Nanobody variants against a bacterial DUF503 protein

The target was a bacterial DUF503 domain-containing protein. Its site combined one face of a helix with neighbouring strands, offering acidic side chains, hydrophobic surface and accessible backbone.

Target sequence: MTLHLGVCRIILHLPDSGSLKDKRQVSRSLTTRIRNTFNVAVSEVEDHDLWQRLTLGVCCVSTESAHANETVSKVVEFVVDSRRDLELLDYQTEIISGV

Starting nanobody (VHH) sequence: EVQLVESGGGVVQPGGSLRLSCAASGFTFSENMMYWYRQAAGIERELIASISRQGFPLYVDSVKGRFTISRDNSENTMYLQMNSLRAEDTGLYYCASIIRRGRDTPGYQKYWGQGTLVTVSS

The predicted pose of the binder on its target:
């Protein structure tokens, strides 16, 4: 039995965002809802100065790599489903085992 | 099955133009964001442009003002108009989309075309 980390970077476009204030409000709302829904750590990790770009980092721990992957995959779905004004630009997932 | 087929690559002189096409099938084209990537020799693929479901484009700085991405949902086709081409634009150009998996497997799957070669040389 081994420790697995699920790590995901989610890169989103906010076409309706008109200011950093607008982006910060979306970021806070989304990260709070993610934390309340999933057993994960989440924060905005890049592109803090861009009004229309939101880059989230997500990580979880599990004793099964499939579960770690499932968790971060469900977070991506939750994010895309959560608001009509978000568009998924990219996501990057890695499972780190034997930590 | 999801298929993405690029066309329109070729050899062109610096300052020239090319128009790339990506024909898509096997998914609901109008409901998915579409992407162009470029891969130069010895370098990893890089995103150069994307276009939202509603047709809003995004570009990286190196192509902004020179390239125009567009889509035609009635033809399930995305385009990349490349103007003012430079030697550094030489590479394989890939069409891509990120499509939600089915109900049994959560998450998204990235799909790629086979690539179309663009060579900019004098």

All structures and binding effects described here were predicted by computation, and none was measured in an experiment. Residues are numbered sequentially along each chain, without an antibody numbering scheme.

In the starting model, the binder's CDR3 spanned helix and strand. Its Y108 lay against target V76, E77, V80, L88 and Y91 and made a backbone hydrogen bond to Y91, while binder R100 and K110 paired with acidic residues. From CDR1, M33 rested on target E87 and Y35 engaged L88 and L89, and from CDR2, L58 covered target H13 and L89. Each design below was made from, and compared with, the best one so far, called the working design. All mutations were in the binder.

Design 1 carried F56T in CDR2, which was predicted to be helpful. Neither phenylalanine nor threonine held a stable contact with the target, so the interface did not explain the gain. Replacing an unused aromatic ring with a small polar group may have suited the loop itself. This became the working design.

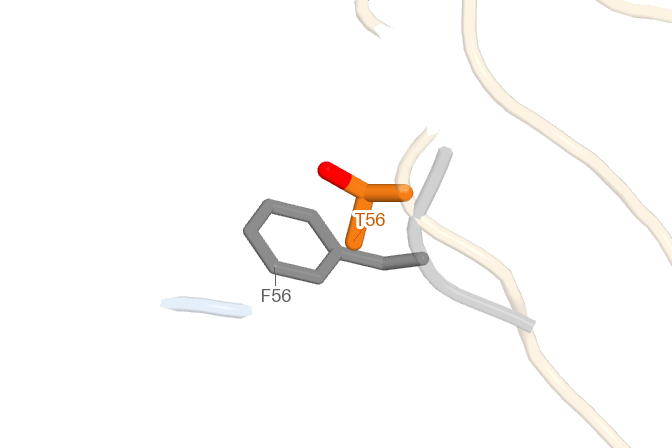
F56T is shown with the old side chain in gray and the new in orange; target residues, blue in the close-ups, are too distant to appear here. Only one of the repeated predictions is pictured each time, with dashes for its possible hydrogen bonds; some don't hold up in repeat predictions, and the text doesn't count them.

Design 2 combined I98L and R101L in CDR3, with a neutral predicted effect. Position 98 shifted its packing from target Y91 to L88, and position 101 gave up a glancing contact with target S73. Binder R100 also lost its salt bridge to E77, and binder K110 its hydrogen bond to the Y91 backbone. The interface apparently tolerated this rearrangement, but neither mutation was kept.

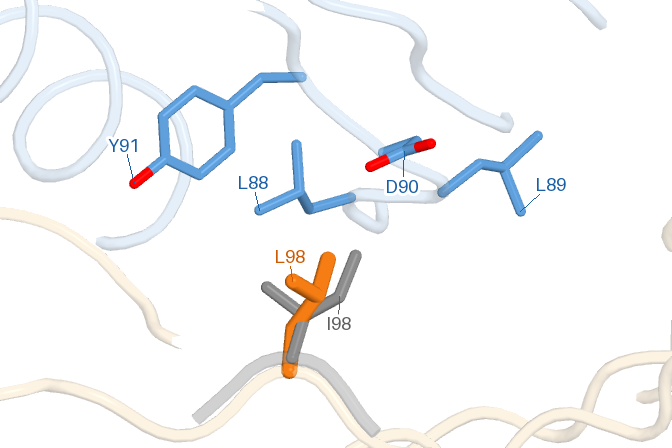
I98L is shown beside target L88, L89, D90 and Y91.

In design 3, I98A and P106D were predicted to be very harmful. Binder I98 had packed against target Y91, and P106 against S73 and K74 on the helix; the variant could not be placed reliably on the target. Alanine may have left a hydrophobic gap, while aspartate may have loosened the loop and brought negative charge to an acidic helix. The two effects could not be separated.

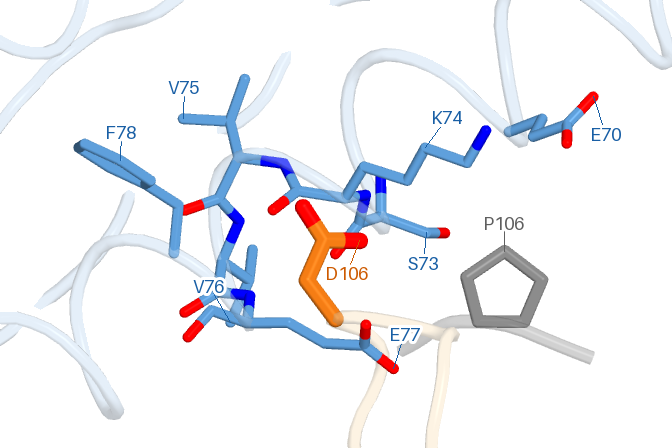
P106D is overlaid on the earlier pose, beside target E70 and S73 through F78.

G107H and K110E, in design 4, were predicted to do severe harm. The backbone of binder G107 had hydrogen-bonded to target E77, and K110 had formed a salt bridge with target D90 while engaging both the backbone and surface of Y91. No dependable binding geometry emerged. Glutamate would be expected to repel D90, and histidine might crowd the helix, so either could have been responsible.

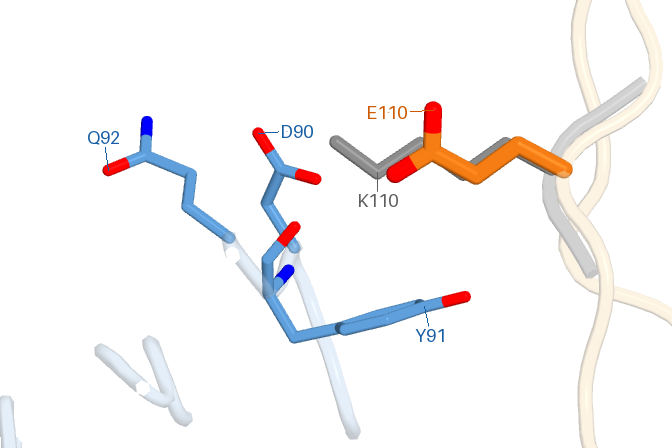
K110E is overlaid on the earlier pose, near target D90, Y91 and Q92.

Design 5 paired Y35R with R100K, and the prediction was strongly harmful. Binder Y35 had hydrogen-bonded to the backbone of target L88 and leaned on L89, while R100 had bridged target E77 and D81. The new complex was too uncertain to inspect. Arginine probably made a poor substitute for a ring against leucine, and lysine, though still positive, lacks the broad guanidinium group that helps arginine span neighbouring acids.

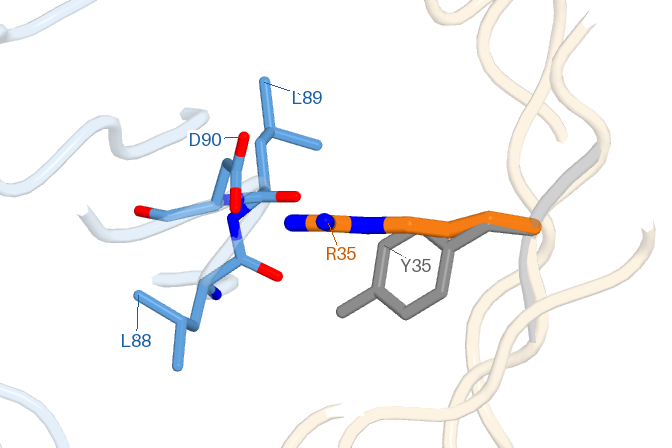
Y35R is placed on the earlier pose, with target L88, L89 and D90.

For design 6, L58G and T105V were predicted to be harmful. Glycine removed the packing of binder L58 against target H13 and L89, whereas valine at 105 brushed target E77 just as threonine had. The missing side chain at 58 was the likelier cause, although it was not tested alone.

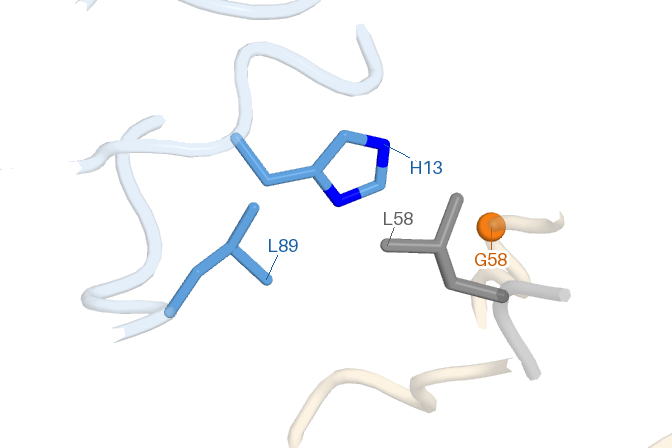
L58G is shown with target H13 and L89.

Design 7 introduced L58M and T105N, which together were predicted to be helpful. Methionine kept the contacts with target H13 and L89, and asparagine had no lasting contact. In the binder framework, Y37 gained a hydrogen bond to target D90 and L47 settled against L89, while binder P106 lost contact with S73. The flexible methionine may have let the framework sit closer to the strand. Both mutations entered the working design.

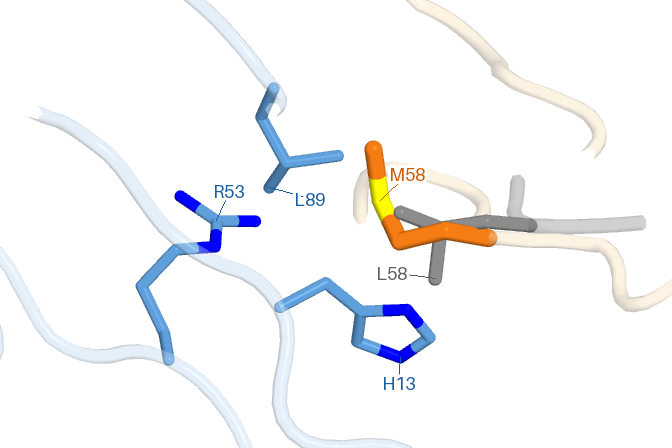
L58M is shown with target H13, R53 and L89.

The reversion N105T, design 8, was predicted to be harmless but brought no gain. Threonine again grazed target E77, and binder P106 regained its packing against S73. Since the choice at 105 mattered so little, methionine at 58 probably accounted for the preceding improvement. The working design kept N105.

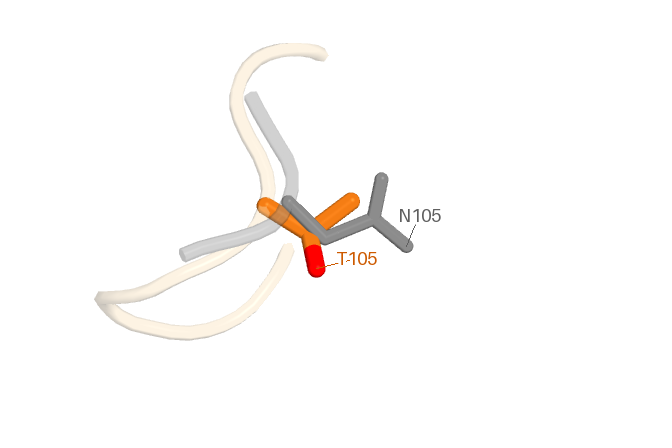
N105T is shown with no target residue near enough to draw.

Design 9, with Q109D and K110H, was predicted to be very harmful. Binder Q109 had only skimmed target Y91, but K110 had held both D90 and Y91, and the variant had no trustworthy placement. Histidine is shorter than lysine and mostly uncharged, and an adjacent aspartate could have added repulsion from D90. As in design 4, the result suggested a need for lysine at 110 without isolating it.

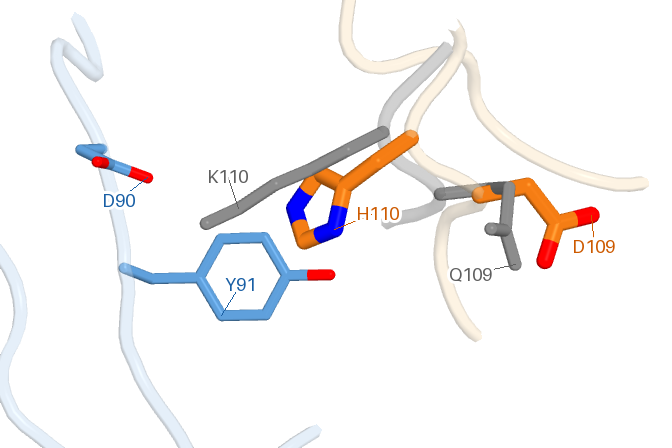
Q109D and K110H are overlaid on the earlier pose, beside target D90 and Y91.

In design 10, the binder mutations E31D and R53T were predicted to make little difference. Position 31 stayed clear of the target. Threonine at 53 packed against target D90 and hydrogen-bonded to it through both backbone and side chain, where arginine had made no stable contact. These added contacts did not translate into a better design, and the pair was not retained.

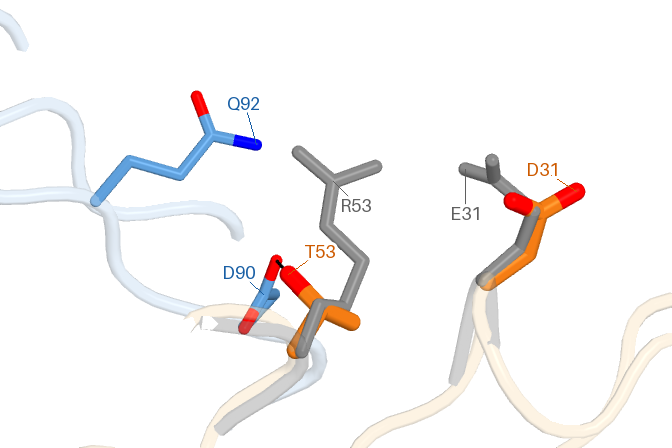
Binder R53T and E31D are shown with target D90 and Q92, with the old binder laid onto the new pose.

M58S and R100H made up design 11, predicted to be severely harmful. Binder M58 had covered target H13 and L89, and R100 had paired with E77 and D81; the new contacts could not be assigned with confidence. Serine was probably too small for its patch, and histidine too short and weakly charged for the acids, potentially weakening both sides of the site at once.

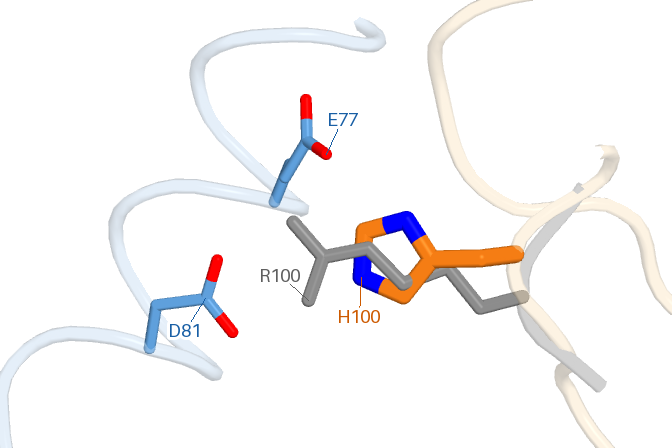
R100H is shown with target E77 and D81.

Design 12 tested T56R, predicted to be neutral. Threonine by now lay at the fringe of target P15 and E87, and arginine reached far enough to pack against P15. That peripheral contact seemed to be worth little, so T56 stayed.

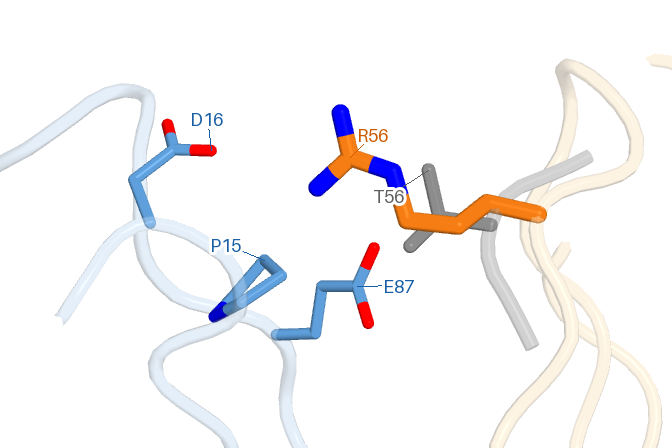
T56R is shown near target P15, D16 and E87.

Design 13 joined M58Y with N105T and was predicted to be helpful. Tyrosine preserved the packing against target H13 and L89 and added a hydrogen bond to target R53. Binder Y37 gained packing against D90, P106 returned to S73, and T105 lightly touched E77. Because N105T alone had been neutral, the gain most likely came from tyrosine, whose ring could cover the patch while its hydroxyl reached a polar neighbour. Both mutations were carried forward.

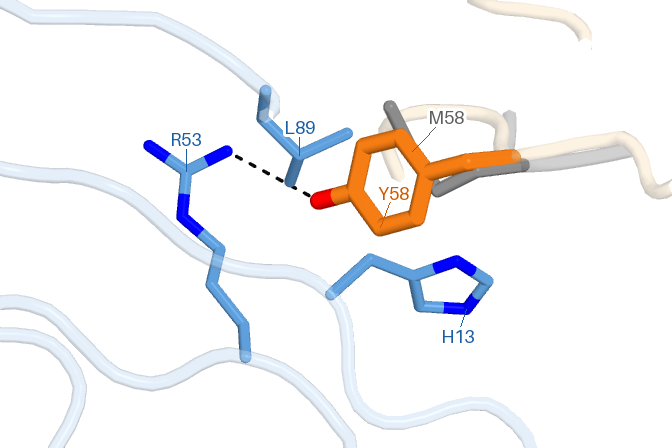
M58Y is shown among target H13, R53 and L89.

E31D alone, in design 14, was predicted to be harmless, with no benefit. Neither acid at this CDR1 position engaged the target steadily, in agreement with design 10, and the working design was unchanged.

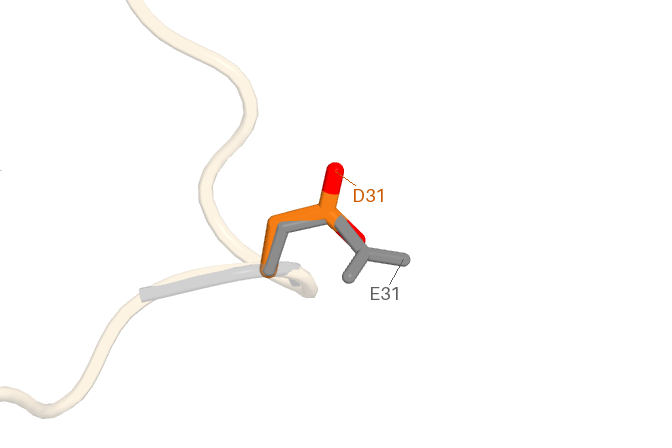
E31D is shown with no target residue within drawing range.

Design 15 carried G107L, predicted to be highly harmful. Glycine had hydrogen-bonded through its backbone to target E77, and with leucine no reliable complex was obtained. Here the loss belonged to a single mutation. The loop probably needed glycine's small size or backbone freedom to approach the helix, which would also fit the result with histidine in design 4.

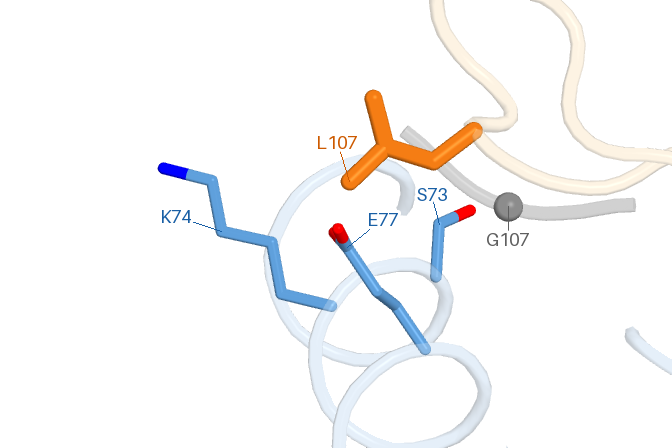
G107L is shown beside target S73, K74 and E77.

In design 16, M33Y and Y58I were predicted to do substantial harm. Tyrosine at 33 kept methionine's contact with target E87 and added L88. Isoleucine at 58 retained target H13 but lost L89 and the hydrogen bond to target R53, and binder Y37 no longer packed against D90. A short, beta-branched residue may have failed to span the patch, although the extra bulk at 33 could also have disturbed the fit.

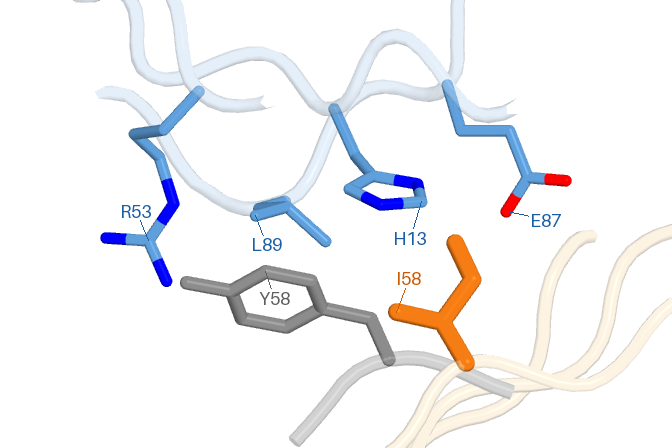
Y58I is shown with target H13, R53, E87 and L89.

The best design overall was design 13, which differed from the start by F56T and L58Y. It was predicted to be far better than the starting nanobody, and its interface was modelled with confidence.

Final sequence: EVQLVESGGGVVQPGGSLRLSCAASGFTFSENMMYWYRQAAGIERELIASISRQGTPYYVDSVKGRFTISRDNSENTMYLQMNSLRAEDTGLYYCASIIRRGRDTPGYQKYWGQGTLVTVSS

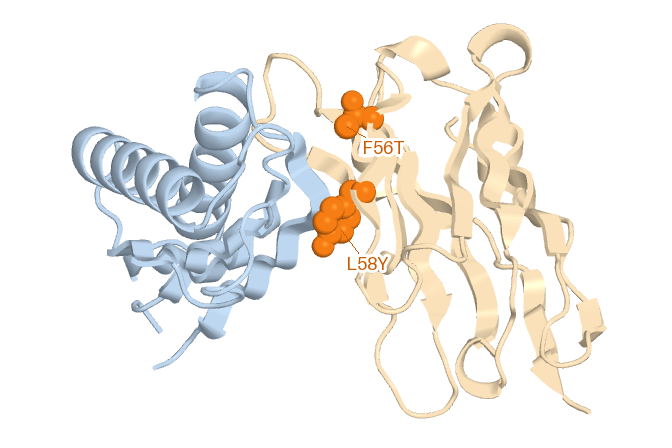
The whole final complex is shown with the target in pale blue, the binder in pale orange and the side chains that differ from the start as orange spheres.

Along the target's strands, the predictions favored a long hydrophobic or aromatic side chain at binder position 58, best of all tyrosine, which covered target H13 and L89 and reached R53. Binder M33, Y35, Y37, L47 and I98 supplied packing and hydrogen bonds along target E87 to Y91. Binder Y108 linked that strand to the helix, although it was never varied. In CDR3, the favored pattern was arginine at 100 for target E77 and D81, lysine at 110 for target D90, and a compact P106 and G107 against the helix. The evidence for glycine was direct, while that for the other three came from paired mutations.

At the margins, the predictions preferred threonine to phenylalanine at binder position 56 and accepted arginine there, and they tolerated some change at 31, 53, 101 and 105. They argued against bulk at 107 and, less certainly, against small or beta-branched residues at 58, loss of the ring at 35, replacement of R100 or K110, and new acidic residues in CDR3 facing this already acidic site.